The target is Mal d 1, the major allergen of apple (Malus).

Target sequence: MGVFTRTDEYTSPIPPDRLFKALVLDAHILIPELMPEAVKSIDTLEGDGRAGSIKKINFAEGIQLKSVINRVDEVDEENFVYAYTLVEGEPLVVEKLEYITYKAKFEAASDGGSKNRLVSNYYTKGDIVLKEEEIKAGREKALGMYRVVETYLLQNPDAYA

Starting binder, a nanobody (VHH), with each chain numbered sequentially from its first residue: QVQLVESGGGLVQAGGSLRLSCTASGYTFFLYPMAWYRQAPGKERELVAAIWNVGFAIYADSVKGRFTISRDNTKNTVSLQMDSLKPEDTAVYYCNARHVNVRKRKSEHFWGQGTQVTVSS

Modelled complex:
């Protein structure tokens, strides 16, 4: 089993506490409301949403992917860290990967906004070599969802303030 | 109030292309997620593609790789470029704008009147 690591860094004018509340703590309400054409619901199947919880993301009908299952690994409200493992549902995980781990950290920037880092680890089955193109679509989708939420927060200054 | 007017529909042979356009008038076009839906006779209305103001787009599996949604916030237009058309793409295509009210957990949908696309074999 090999490991393929990618780090994505984003800046935002939104402070880290607002981003963390929207993207992590309240995501199960906010994401389906902002993007029902992509995400139908986010359900907690086991646990209370903290470490050890199992979450299911149900995608909208007619989308290639029906759902994914995530295990929550860490929720740190003090340092704005959210880590989770995608264990099921992603076609790449069915075919080439054992699982994918994600760790997001939201940090204050000097200009009053935030610097946000996402570390993704792709754990390959056997001796499979992962190609950049195979993960490109998922990374673009994650960035897109992040920017949709960011735009909402910019347009609604009172939200999660 | 948002008003949506579609254009660009018509008859085309299989393998051909069409470009649909939707012009929005109203208060806050750039705030709305925009989408194209379609409805074939005897079928439920279905999502074709959606696009958010930041340019993030999603596609139904049935059209992915063949259709491209785009928006121009300066002209208040959303477009659907439809390539490699198939007879099963025959439908009335509707432009949709959606206003999100997160506090009430509700969305309002605004619809155009629709434009017919017919793909002959």
């Amino acid at each position: 089993m090999g490991v393929f690591t990618r780090t994505d860094e984003y800046t935002s004018p939104i402070p880290p506490d607002r981003l963390f509340k929207a993207l992590v703590l309240d995501a199960h309400i906010l994401i389906p409301e902002l993007m029902p054409e992509a995400v139908k619901s986010i359900d907690t199947l086991e646990g209370d949403g903290r470490a050890g919880s199992i979450k299911k993301i149900n995608f909208a009908e007619g989308i290639q992917l029906k759902s994914v299952i995530n295990r929550v690994d860490e929720v740190d409200e003090e340092n704005f860290v959210y880590a989770y493992t995608l264990v099921e549902g992603e076609p790449l995980v069915v075919e080439k990967l054992e699982y994918i781990t994600y760790k997001a950290k939201f940090e204050a920037a000097s200009d009053g906004g935030s610097k946000n880092r996402l570390v993704s680890n792709y754990y390959t089955k056997g001796d499979i070599v992962l190609k950049e193109e195979e993960i490109k679509a998922g990374r673009e989708k994650a960035l897109g969802m992040y920017r949709v939420v960011e735009t909402y927060l910019l347009q609604n200054p009172d939200a999660y303030a | 109030q948002v008003q949506l007017v579609e254009s660009g529909g018509g008859l085309v042979q299989a393998g051909g292309s069409l470009r649909l356009s939707c012009t929005a008038s109203g208060y806050t076009f750039f705030l709305y997620p925009m989408a194209w839906y379609r409805q074939a006779p005897g079928k439920e209305r279905e999502l074709v593609a959606a696009i958010w103001n930041v340019g993030f787009a999603i596609y139904a599996d049935s059209v992915k790789g063949r259709f491209t949604i785009s928006r121009d916030n300066t002209k208040n237009t959303v477009s659907l470029q439809m390539d490699s058309l198939k007879p099963e793409d025959t439908a009335v295509y509707y432009c949709n704008a959606r206003h999100v009210n997160v506090r009430k957990r509700k969305s309002e949908h605004f619809w155009g009147q629709g434009t017919q696309v017919t793909v002959s074999s």

Nothing here was measured: the structures are computer models, and the effect of each change on binding is judged in silico from how a model scores the interface.

What happens to the starting design, the first running best, when two substitutions, F30S and I58K, are made together? Phe30 sits in the binder's first loop, CDR1, and only grazes the target's Gln155. Ile58, in the second loop, CDR2, lays its greasy side chain against the target's Glu37 and Ala38.

The pair is predicted to weaken binding greatly, so the starting design remains the running best. The model no longer finds a reliable pose, which leaves no new contacts to read. A likely reason is that lysine gives up the nonpolar surface Ile58 offers to Ala38, but the two changes come together and neither can be blamed on its own.

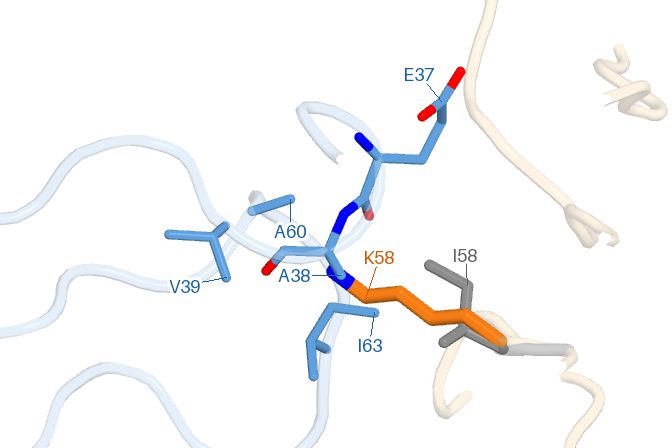
I58K, laid onto the earlier design's pose, with the old side chain in gray, the new one in orange and the target's Glu37, Ala38, Val39, Ala60 and Ile63 in blue. The close-ups each come from a single predicted structure, whose polar contacts are dashed; the description keeps to bonds found in a majority of the models.

Suppose instead that the starting design receives A50F and V102I. Ala50, in CDR2, is a small residue resting on the target's Glu37. Val102, in the third loop, CDR3, packs against the target's Leu30 and Tyr152. How does this variant compare?

It scores far below the running best, which stays unchanged. Again the modelled complex loses its definition, and no contacts can be trusted. Valine to isoleucine is a modest change, whereas alanine to phenylalanine adds a great deal of bulk, so crowding at position 50 is a plausible cause. Without either substitution tested alone, that remains a suspicion.

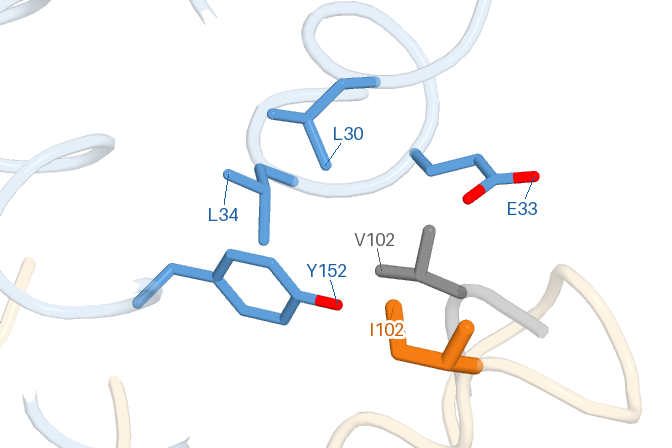
V102I, with the target's Leu30, Glu33, Leu34 and Tyr152.

Arg98 in CDR3 is busy. Its side chain hydrogen-bonds to the backbone of the target's Glu33 and Leu34, packs on Pro36 and forms a salt bridge with Glu37. What does R98L do?

This variant is predicted to weaken binding, and the running best is kept. Leu98 still packs on Pro36, but the hydrogen bonds and the salt bridge are gone. Elsewhere, the binder's Arg103 picks up a salt bridge with the target's Asp158, evidently not enough to compensate. The inference is simple: leucine has neither the charge nor the polar groups to replace what arginine does here.

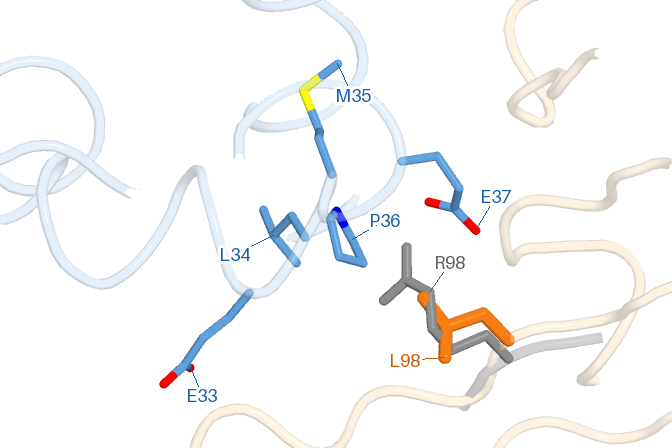
R98L, with the target's Glu33, Leu34, Met35, Pro36 and Glu37.

If positive charge is what matters at this position, would lysine do? R98K replaces the same Arg98, with the same contacts at stake, in the same running best.

The predicted loss is large, greater than with leucine, and the variant is set aside. No dependable pose emerges, so the fate of each contact is unknown. Since lysine keeps the positive charge, charge alone does not seem to satisfy this site; arginine's greater capacity for hydrogen bonding may be what is missed.

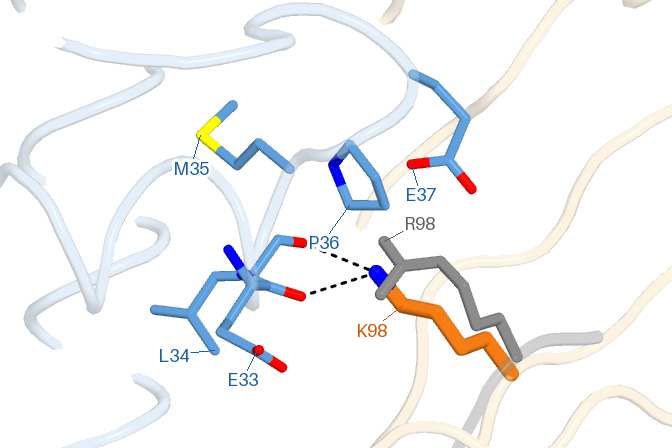
R98K, with the target's Glu33, Leu34, Met35, Pro36 and Glu37.

Now take F30G by itself. Phe30, as before, makes only marginal contact with the target's Gln155. What follows from removing its side chain altogether?

The variant scores above the starting design and becomes the new running best. Gly30 has no steady contact with the target, while Val54 in CDR2 gains packing on the target's Val148. With so little contact at position 30 to begin with, there was probably little to lose; the contacts give only a thin account of why binding is predicted to improve.

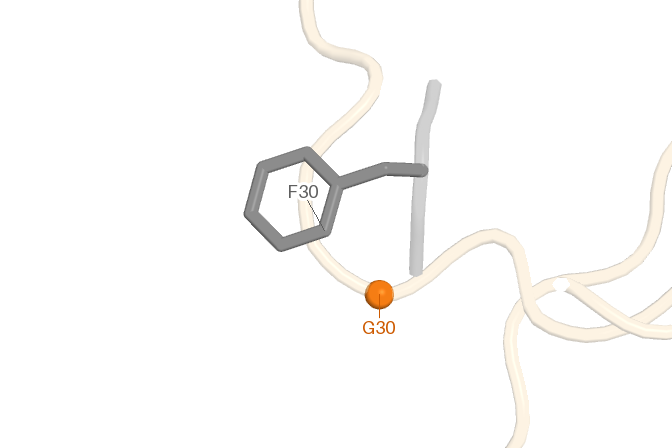
F30G, with the old binder laid onto the new pose; no target residue is close enough to be drawn.

Arg103 lies in CDR3 and, in this new running best, has no steady contact with the target. How much does R103Q matter, given that it removes a positive charge?

Hardly at all: the predicted binding is about the same, and the running best is retained. Gln103 has no steady contact either, which fits a side chain that was not taking part in the modelled interface.

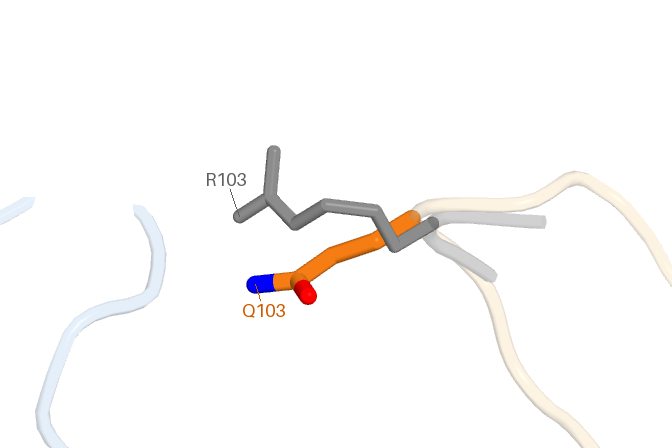
R103Q, with no target residue close enough to be drawn.

Next consider P33V in CDR1. Pro33 lies at the fringe of the interface, just reaching the target's Glu37. What does valine bring?

Predicted binding strengthens greatly, and this variant becomes the running best. Yet Val33 itself reaches Glu37 no better than proline did. The differences lie elsewhere. Leu47 now packs on the target's Ile63, and Arg103 packs on Glu33 and forms a salt bridge with it. In exchange, Asp61 loses its packing on Ile63 and its side-chain hydrogen bond to the backbone of Gln64, and Arg98 loses its hydrogen bond to the backbone of Glu33. Such a mixed balance does not explain so large a gain.

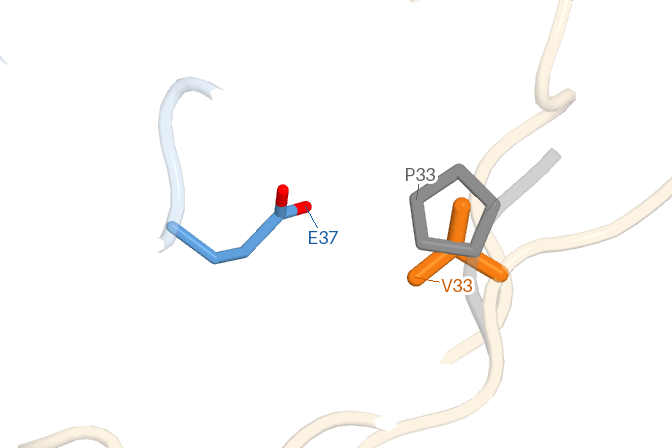
P33V, with the target's Glu37.

Arg103 is now paired with the target's Glu33. With R103W, a large aromatic ring takes the place of that charged side chain. Does the exchange pay?

The variant scores below the running best, which is not replaced. Trp103 packs on the target's Ala159, Asp61 regains its side-chain hydrogen bond to the backbone of Gln64, and Val102 packs on Tyr152. Against these gains stands the lost salt bridge with Glu33, a reasonable though unproven source of the drop.

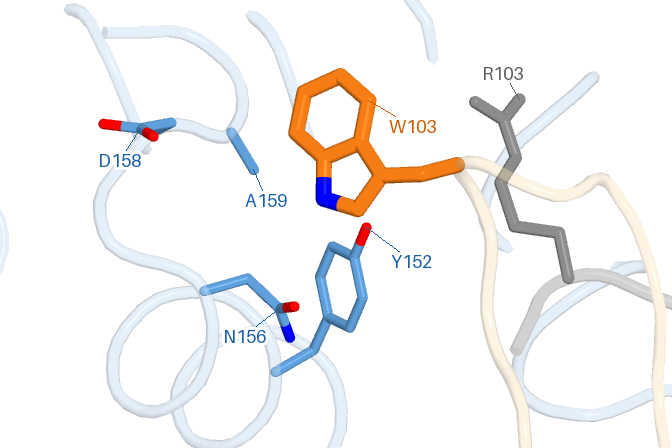
R103W, with the old binder laid onto the new pose and the target's Tyr152, Asn156, Asp158 and Ala159.

What of a neighbor in CDR3, Asn101, which only brushes the target's Tyr152 and Asn156? The substitution N101D introduces a negative charge.

It is predicted to weaken binding, and the running best stands. Asp101 holds no steady contact. Val102 gains packing on Tyr152, but Arg103 loses both its packing on Glu33 and its salt bridge with it. That lost pairing of opposite charges may account for the result.

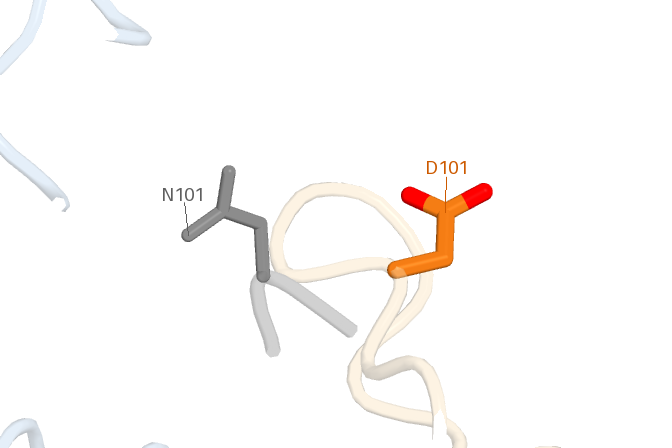
N101D, with the old binder laid onto the new pose; no target residue is close enough to be drawn.

Does N101D behave the same way when Y32P accompanies it? Tyr32, in CDR1, has no steady contact with the target, and Asn101 has only the slight ones already described.

This time the result is level with the running best, so nothing is carried forward. Neither Pro32 nor Asp101 touches the target steadily. Arg103 again lets go of Glu33 and Val102 again packs on Tyr152, but Arg98 now makes a side-chain hydrogen bond to the backbone of Glu33. That bond, absent when N101D is made alone, may help offset the loss.

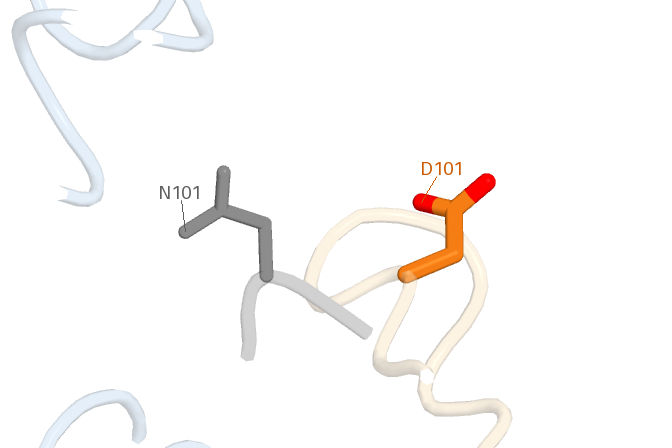
N101D from the variant that also carries Y32P, with the old binder laid onto the new pose; no target residue is close enough to be drawn.

Two CDR3 substitutions, V100T and R103Q, are next made together. Val100 makes slight contact with the target's Leu34 and Gln155, while Arg103 packs on Glu33 and holds its salt bridge. Where does this leave the binder?

It scores above its predecessor and becomes the running best. Thr100 makes only slight contact with Glu33, and Gln103 has no steady contact. Meanwhile Val102 packs on Tyr152, and Arg105 forms a salt bridge with Glu33. The acidic residue thus keeps a positively charged partner, which may be why giving up Arg103 is tolerated. How the gain divides between the two substitutions is unknown.

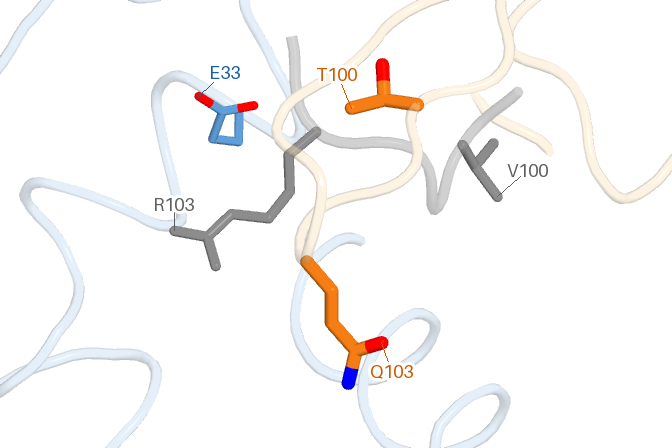
R103Q and V100T, with the old binder laid onto the new pose and the target's Glu33.

Phe56 in CDR2 packs on the target's Met35, Lys141, Gly144 and Val148. Is there a cost, or a benefit, to adding a hydroxyl group through F56Y?

Neither shows: the prediction is essentially unchanged, and the running best is kept. Tyr56 still packs on Met35, Lys141 and Gly144, though no longer on Val148. Both residues offer an aromatic ring, which probably explains the tolerance.

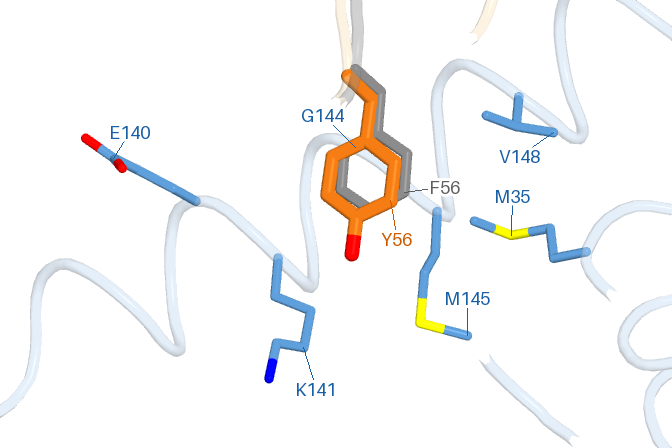
F56Y, with the target's Met35, Glu140, Lys141, Gly144, Met145 and Val148.

Ile58 now packs on the target's Glu37, Ala38 and Ile63. Can a larger nonpolar side chain, through I58F, serve as well?

The variant is predicted to weaken binding, and Ile58 stays. Phe58 packs on the same three residues, and Asp61 even gains a side-chain hydrogen bond to the backbone of Gln64. However, the binder's Lys64 comes close to the target's Lys141, and repulsion between these like charges may contribute to the loss.

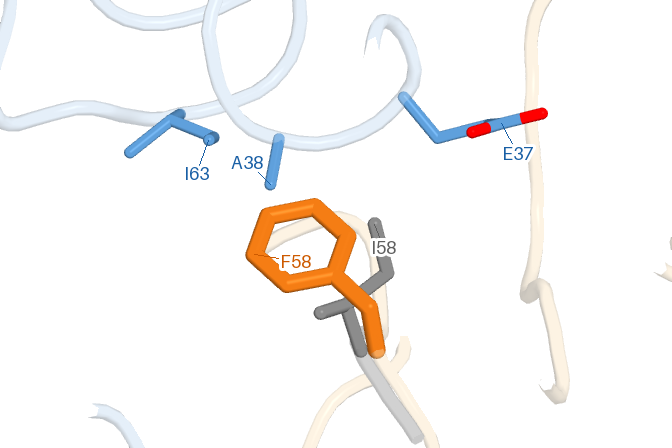
I58F, with the target's Glu37, Ala38 and Ile63.

What does N53A change, when Asn53 in CDR2 has no steady contact with the target?

Predicted binding stays about where it was, and the running best is not replaced. Ala53 makes no steady contact either, so this side chain seems to contribute little.

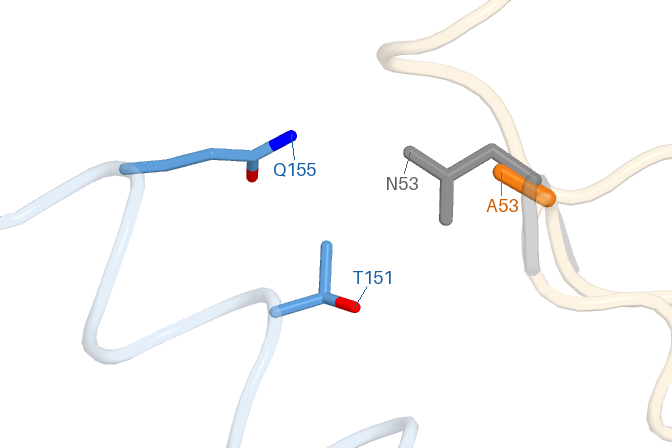
N53A, with the target's Thr151 and Gln155.

Trp52, also in CDR2, packs on the target's Met35, Glu37 and Val148, and its side chain hydrogen-bonds to the backbone of Leu34. What remains after W52N?

Very little, by this prediction: the variant scores far below the running best and is not adopted. No trustworthy pose is left from which to read contacts. Asparagine is polar and much smaller, so it probably cannot supply the broad aromatic surface that packs on Met35 and Val148.

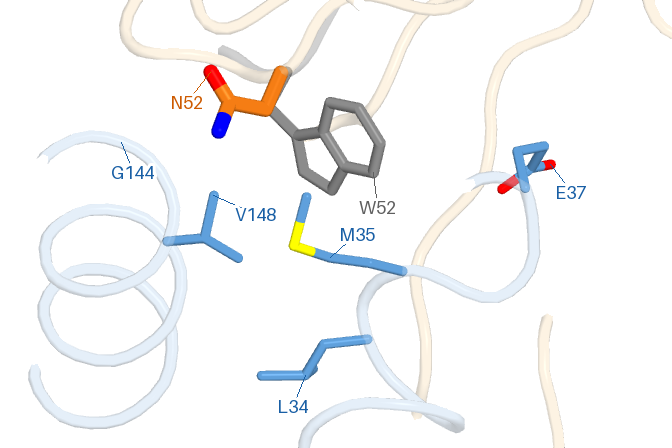
W52N, with the target's Leu34, Met35, Glu37, Gly144 and Val148.

The best design overall is therefore the one carrying F30G, P33V, V100T and R103Q, with a large predicted improvement over the starting binder.

Final binder sequence: QVQLVESGGGLVQAGGSLRLSCTASGYTFGLYVMAWYRQAPGKERELVAAIWNVGFAIYADSVKGRFTISRDNTKNTVSLQMDSLKPEDTAVYYCNARHTNVQKRKSEHFWGQGTQVTVSS

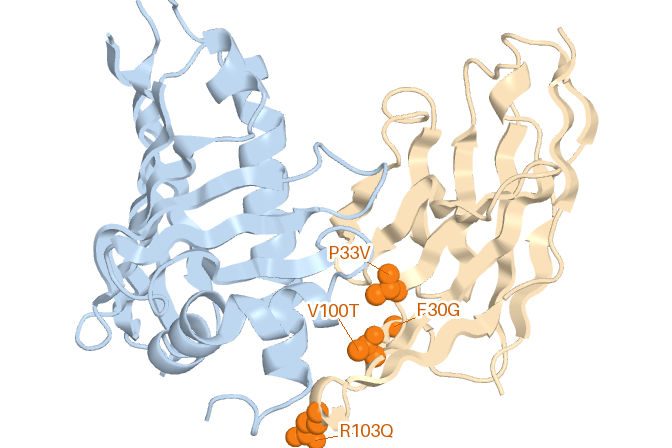
The whole final complex, with the target in pale blue, the binder in pale orange and the side chains that differ from the start as orange spheres.

What, then, does this target want from a binder? The predictions favor a nonpolar CDR2 face with arginines beside it. Position 52 calls for tryptophan, which meets Met35, Val148 and the backbone of Leu34; asparagine there is best avoided. Position 56 accepts either phenylalanine or tyrosine. Position 58 favors isoleucine over phenylalanine, and lysine is suspect, though it was tried only alongside F30S. Alanine suits position 50, where phenylalanine is doubtful for a similar reason, having been tested only with V102I.

In CDR3, position 98 needs arginine itself, facing Glu37 and the backbone of Leu34, since neither leucine nor lysine replaces it. Glu33 appears to welcome a positive partner, a role Arg105 fills in the final model. Tryptophan at 103 and aspartate alone at 101 are disfavored. Val102 packs among Leu30, Glu33, Leu34 and Tyr152, but its own importance is untested in isolation.

Some lessons lie outside the main contacts. Glycine at 30 and especially valine at 33 are favored, although the modelled contacts do not fully say why, and position 53 tolerates alanine. A residue that hardly touches the target can still matter to the prediction, and one that keeps its contacts can still score worse.